Target, S-adenosylmethionine decarboxylase proenzyme from Thermaceae: MAVSGGRWVAEIYGCNLEVLENPRLVESALKDAVIKLGAPVSSVQSVVYKFYPQGLSAAVVSPVGAVMIHTWPEDDASAALDLYFYQPDAEPDSVLRGLARAFGAREESAFRLWRTAEGHDIRRRAMKPQ

Starting binder, a 75-residue minibinder: NIKKRTEYVLKEKNGAKLVEVIEEDEDGGVKVSLYLYKDGIPVVPFSLPIENDLDKEVVKFVARIYARLFKKLAR

Co-folded model of the target and the binder:
């Protein structure tokens, strides 16, 4: 099956609040994710937006993929992740698992959406980090 | 080619708007899209062709996430 790109949409729960609430650590984790996808370090750009009274949104873009996160520290220390990749040979499962580990997530629920010549292939993943 | 397009405004408050769009093409294919707006500016889009129950589960999953984000934008 030839894959031309794809996307993960995920939620993670029970995260380490010291990481989840720290904009620099969040930004760094997202940058590391796209670097793991193959992005040159110099090509990575990011933005962070903080919500009142708590939570943030962050996005990282690169030539090979992008990652966006929205956090809810107040709600089970959770976050929503949106990982998008443009390359057919990427290993996004490893990248998503690395993100969950970086945030110390106790639980995750995700769907992978791959684009192929025949359409797209979707698989549910309810995985625990580790 | 789109045969039928139905738009549902699921939530709207303080300039934030969450919209579901269902499109049917001439071949019977169905696509569901979710759009979240703040003050008329699209913030996040999602779109998925619906072929089975798993696709519907993905739409529900994303819709719940967008509803949570809507609450932050609608404050």
């Amino acid at each position: 099956m030839a894959v031309s790109g794809g996307r993960w949409v995920a939620e993670i729960y029970g995260c380490n609040l010291e990481v989840l609430e720290n904009p620099r650590l969040v930004e760094s984790a997202l940058k590391d994710a796209v670097i793991k996808l193959g992005a040159p370090v110099s090509s990575v750009q990011s933005v962070v937006y903080k919500f009142y009274p708590q939570g943030l949104s962050a996005a990282v873009v690169s030539p090979v993929g992008a990652v966006m996160i929205h956090t809810w520290p107040e709600d089970d220390a959770s976050a929503a992740l949106d990982l998008y990749f443009y390359q057919p040979d990427a290993e996004p499962d490893s990248v998503l698992r690395g993100l969950a580990r970086a945030f110390g997530a106790r639980e995750e629920s995700a769907f992978r959406l791959w684009r192929t010549a025949e359409g797209h292939d979707i698989r549910r993943r309810a995985m625990k980090p580790q | 080619n789109i045969k039928k397009r139905t738009e549902y405004v699921l939530k709207e408050k303080n300039g934030a708007k969450l919209v579901e769009v269902i499109e049917e093409d001439e071949d019977g294919g169905v696509k569901v899209s979710l759009y979240l707006y703040k003050d008329g500016i699209p913030v996040v889009p999602f779109s998925l062709p619906i072929e089975n129950d798993l696709d519907k589960e993905v739409v529900k999953f994303v819709a719940r996430i967008y509803a949570r984000l809507f609450k932050k934008l609608a404050r």

The site is a face of the target's β-sheet and its adjoining loops. The binder's helix runs from target Phe111 and Ile122, past Val9 and Glu11, to Trp72 and Phe51, while its fourth strand lies against target Arg7, Leu113 and Ile122. All structures and outcomes are computed, and none has been tested experimentally. Each variant is compared with the parent, the best design up to that point.

## Variant 1

R64F/K72R/L73E is expected to reduce affinity. On the binder's helix, Phe64 loses the salt bridge that arginine made with target Glu11, and Glu73 gives up leucine's marginal contact with target Phe51. Arg72 keeps lysine's contacts, so the other two mutations are the likelier causes.

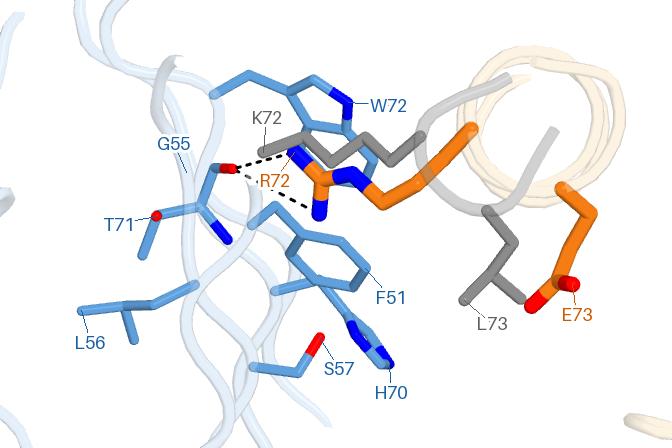
K72R and L73E near target Phe51, Thr71 and Trp72, with old side chains in gray, new ones in orange and target residues in blue. In every panel, a dashed line is a polar contact in that particular model; the discussion ignores those that don't recur across predictions.

## Variant 2

Predicted affinity decreases with V62T/I65V/Y66V, all in the helix. Binder Thr62 loses valine's packing on target Val9, Val65 trades target Glu11 for His70 while keeping Ala80, and Val66 has no stable contact. The binder also shifts on the target, so the loss cannot be assigned to one mutation.

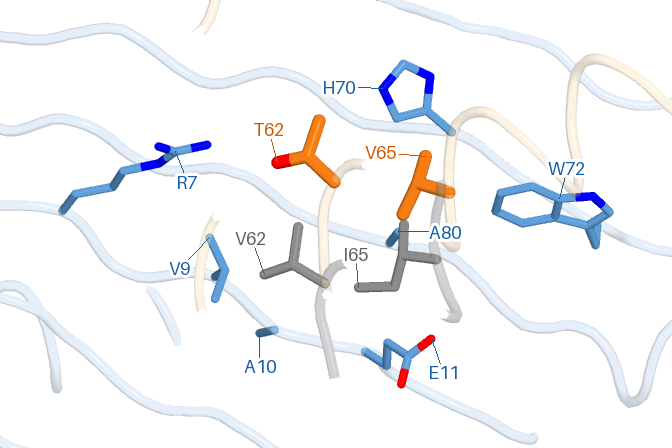
I65V and V62T near target Val9, Glu11, His70 and Ala80.

## Variant 3

P45G/R68K/L73F gives a predicted gain and becomes the parent. Binder Phe73 packs against target Phe51, which leucine only grazed. Lys68 retains the salt bridges to target Glu11 and Asp75 but loses the hydrogen bond to Ser78, while Gly45, like proline, hardly reaches target Arg7. The aromatic pairing is a plausible source of the gain, although it is not isolated here.

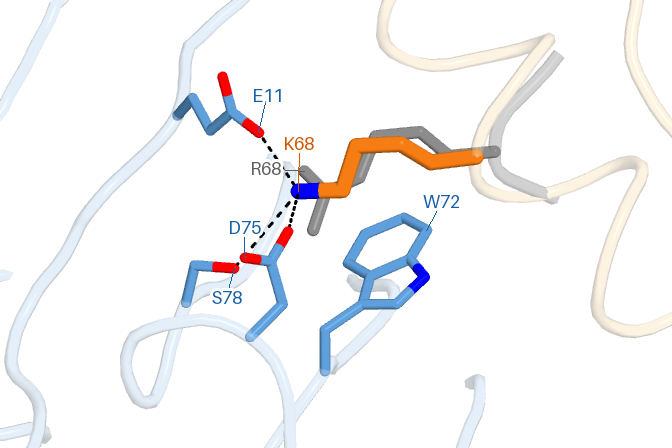
R68K with target Glu11, Trp72, Asp75 and Ser78.

## Variant 4

K68Q is inferior to the parent by the score. Binder Gln68 still rests on target Trp72, but a hydrogen bond to Asp75 replaces the salt bridges to Glu11 and Asp75. This acidic pocket appears to favor a positive charge.

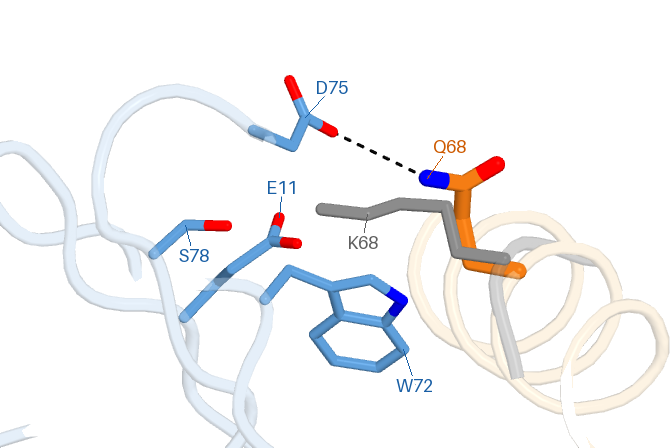
K68Q with target Glu11, Trp72 and Asp75.

## Variant 5

K72N leaves predicted affinity about the same and is not adopted. In the parent, binder Lys72 packs on target Phe51 and Trp72, hydrogen-bonds to the Gln54 backbone and pairs with Glu74. Asparagine keeps only the Phe51 contact. Binder Arg75 now packs against target Tyr52, which may compensate.

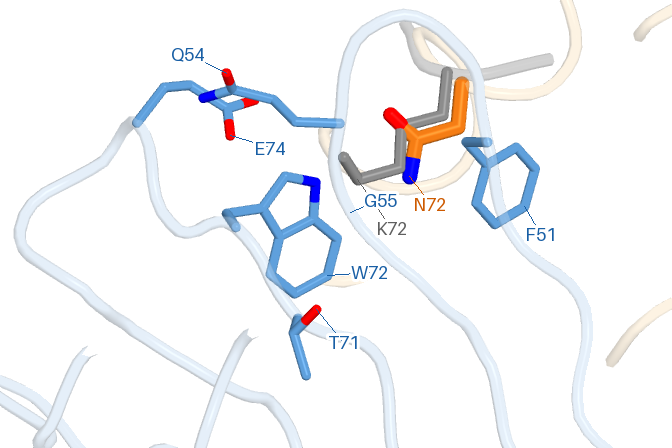
K72N with target Phe51, Gln54, Trp72 and Glu74.

## Variant 6

L54F/E57A/F61Q causes a large predicted loss. Binder Phe61 covered target Val9, Ala10, Glu11, Ser109 and Phe111, whereas glutamine keeps only Phe111 and a hydrogen bond to Glu11. Binder Lys68 also loses its bridge to target Glu11. Binder Phe54 and Ala57 both still meet target Phe111, with Phe54 adding Arg123 and Arg124. Removing the central ring probably contributes, but its share is unresolved.

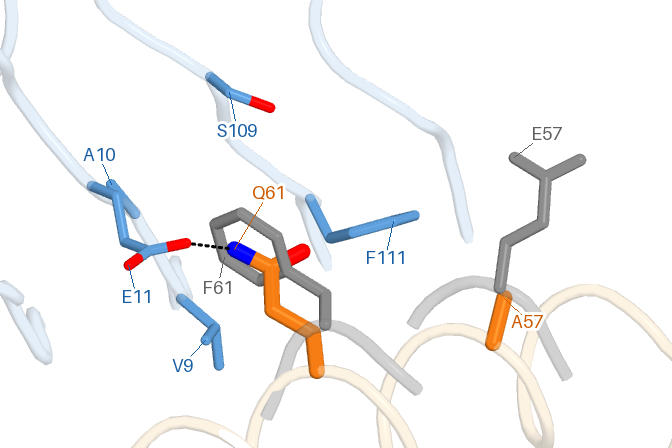
F61Q and E57A with target Val9, Glu11, Ser109 and Phe111.

## Variant 7

V62M is neutral by the score, and the parent stays. Methionine packs against target Val9 just as valine does, suggesting that either hydrophobic side chain serves at this helix position.

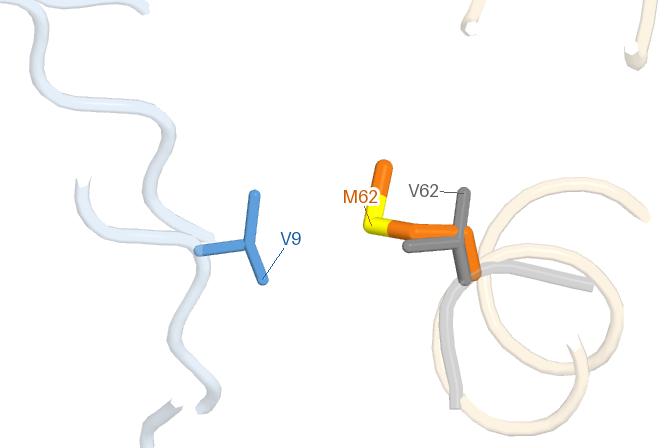
V62M beside target Val9.

## Variant 8

With G45D/L48W/F61N, predicted affinity is essentially unchanged, and the mutations are dropped. Binder Asn61 retains only target Phe111, and Asp45 remains peripheral. On the binder's strand, however, Trp48 spreads over target Leu113, Arg115, His120 and Ile122, where leucine only brushed Leu113. This added packing may offset the loss of binder Phe61, which is evidently replaceable in some combinations.

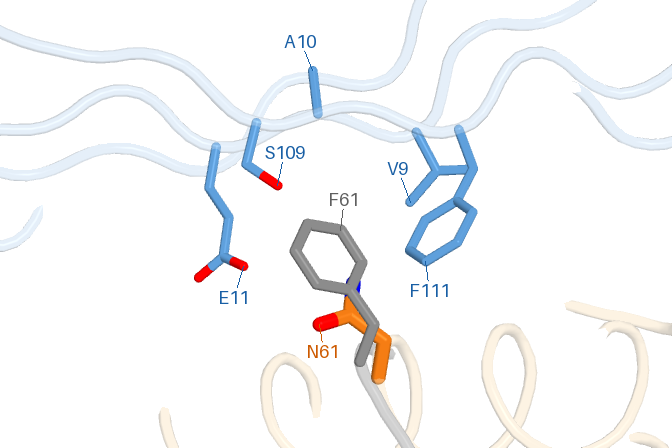
F61N with target Val9, Glu11, Ser109 and Phe111.

## Variant 9

D55A is expected to enhance affinity and is carried forward. The binder's aspartate had no stable contact, and alanine only skims target Ile122. Nearby, binder Leu48 gains packing on target His120, binder Glu51 hydrogen-bonds to that residue's backbone, and binder Val58 meets target Leu113. Removing a charge beside this hydrophobic patch may let the neighboring residues settle closer.

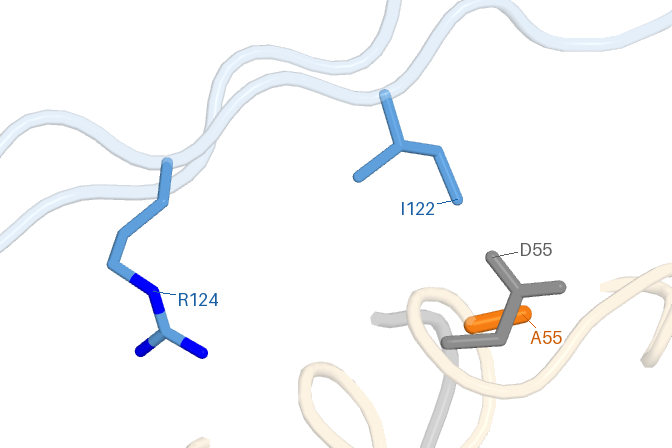
D55A near target Ile122 and Arg124.

## Variant 10

Predicted affinity increases with F73W, which becomes the parent. Binder Trp73 keeps the contact with target Phe51 and extends to Tyr49. The larger indole ring presumably buries more of this aromatic surface.

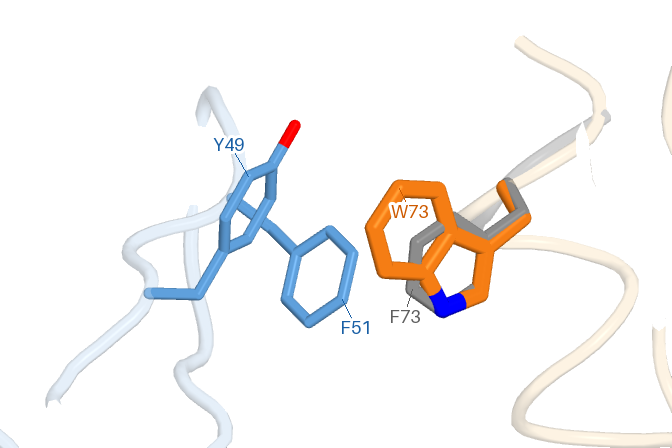
F73W with target Tyr49 and Phe51.

## Variant 11

W73L produces a predicted loss. Binder Leu73 still packs against target Phe51 but no longer reaches Tyr49, which suggests that hydrophobicity alone cannot replace a large ring here.

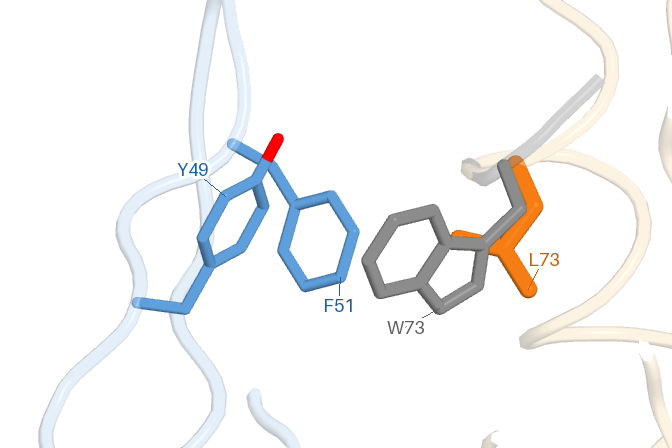
W73L with target Tyr49 and Phe51.

## Variant 12

K68R/K72R/W73L is inferior by the score. Both binder arginines keep the lysines' salt bridges. Arg68 adds a hydrogen bond to target Ser78, and Arg72 moves its backbone hydrogen bond from target Gln54 to Thr71. Binder Leu73 loses target Tyr49 and only grazes Phe51. Since W73L is unfavorable alone, the arginines need not be responsible, but they do not rescue it.

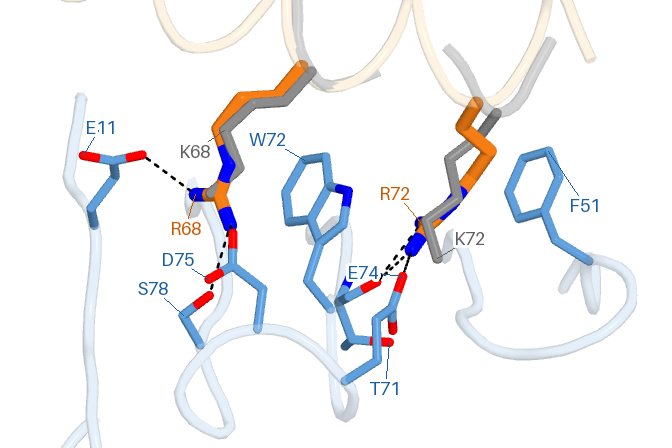
K72R and K68R with target Glu11, Trp72, Glu74 and Asp75.

## Variant 13

L54E/E57D/W73L is expected to reduce affinity. Binder Glu54 keeps target Ile122 but loses Phe111, and the shorter Asp57 loses the parent's salt bridge to target Arg124. Binder Leu73 again misses target Tyr49, which obscures any separate cost of the two acidic mutations.

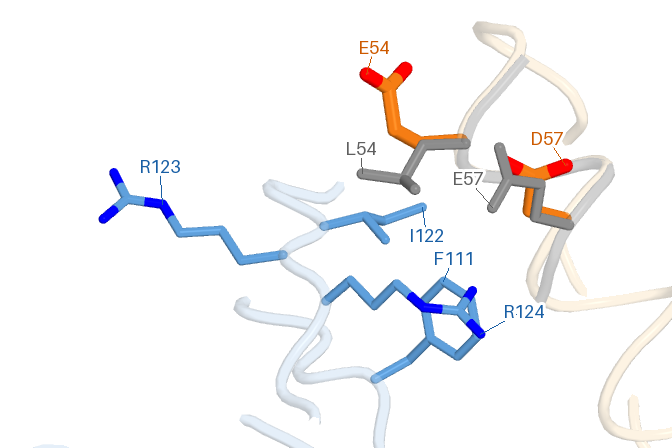
L54E and E57D with target Phe111, Ile122 and Arg124.

## Variant 14

Predicted affinity decreases with W73Q. Binder Gln73 loses target Tyr49 and scarcely meets Phe51, and binder Leu69 also comes away from target Phe51. A flexible polar side chain seems poorly suited to these aromatic rings.

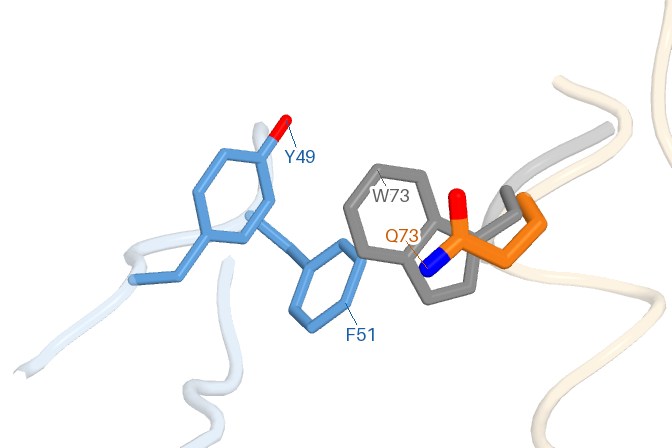
W73Q with target Tyr49 and Phe51.

## Variant 15

L54W brings no clear predicted change, so leucine is retained. Binder Trp54 keeps target Phe111 and Ile122 and adds Arg124, but binder Glu57 loses its salt bridge to that arginine. The two effects may cancel.

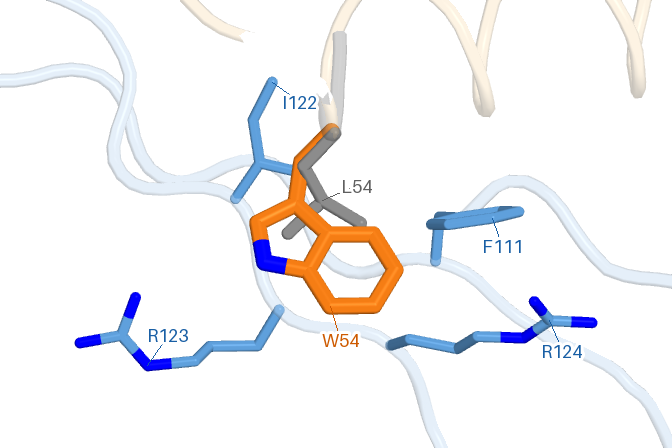
L54W with target Phe111, Ile122 and Arg124.

## Variant 16

L69N results in a predicted loss. Binder Leu69 packed among target Phe51, His70 and Trp72. Asparagine keeps Trp72 and hydrogen-bonds to His70 but loses Phe51, and the polar contacts of binder Lys72 rearrange. The new hydrogen bond apparently does not repay the lost nonpolar packing.

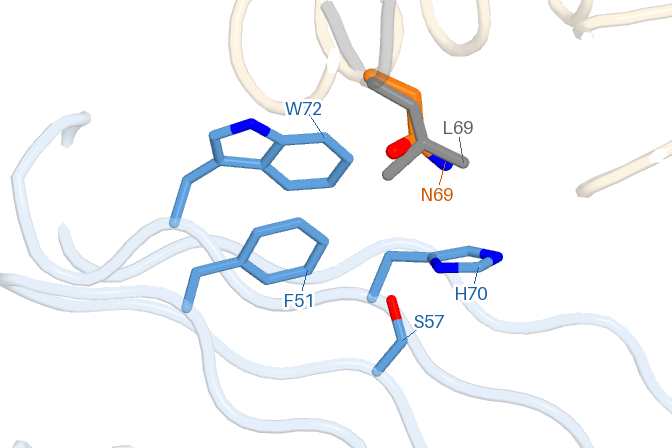
L69N with target Phe51, His70 and Trp72.

## Variant 17

P49F is level with the parent by the score and is not kept. On the binder's strand, proline packed against target His120, whereas phenylalanine only brushes His120 and Arg115. The extra bulk finds no close fit.

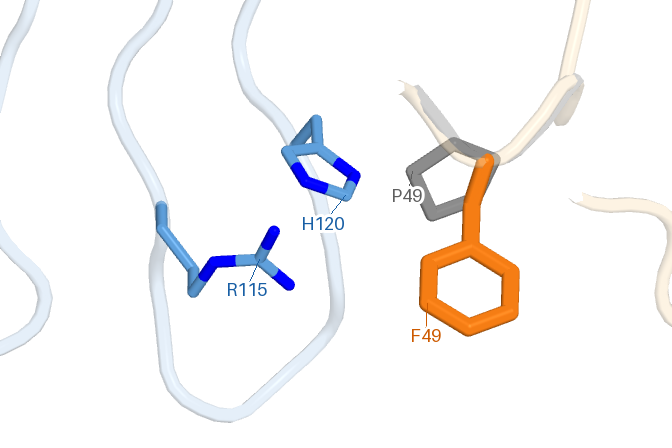
P49F near target Arg115 and His120.

## Final design

The best design is variant 10, which differs from the start by P45G/D55A/R68K/L73W. Its interface is confidently predicted, and its predicted affinity is far higher than that of the starting binder.

Final sequence: NIKKRTEYVLKEKNGAKLVEVIEEDEDGGVKVSLYLYKDGIPVVGFSLPIENDLAKEVVKFVARIYAKLFKKWAR

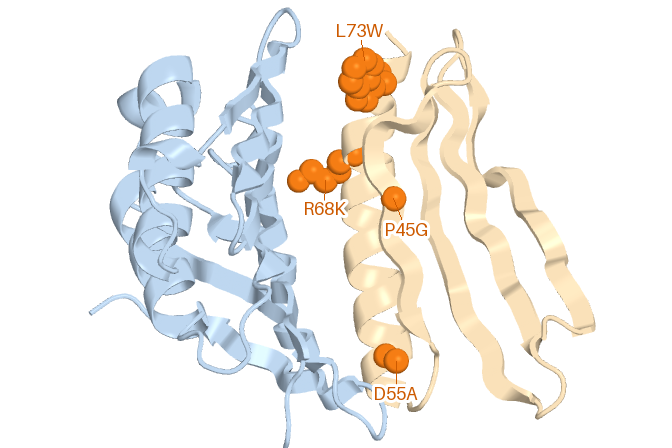
The whole final complex, with the target in pale blue, the binder in pale orange and side chains that differ from the start as orange spheres.

The predictions favor a helix with nonpolar side chains against the sheet and positive charge beside the target's acidic residues. The best-supported preference is a large aromatic at binder position 73, where tryptophan spans target Tyr49 and Phe51. Binder position 69 favors leucine over asparagine among target Phe51, His70 and Trp72. Position 68 favors a cation bridging target Glu11 and Asp75, and position 55 favors alanine over aspartate near target Ile122.

Binder Phe61 covers the center from target Val9 to Phe111, supported by Val62 and Ile65, while Arg64 pairs with target Glu11. The evidence for these preferences is weaker because their removal is accompanied by other mutations, apart from the neutral V62M. Binder position 54 accepts leucine or tryptophan, and position 72 lysine or asparagine.

The predictions argue against small or polar side chains at binder position 73, asparagine at 69, loss of the charge at 68, and removal of Phe61 without compensating packing. Added bulk at binder positions 49, 54 and 62 offers no predicted gain on its own.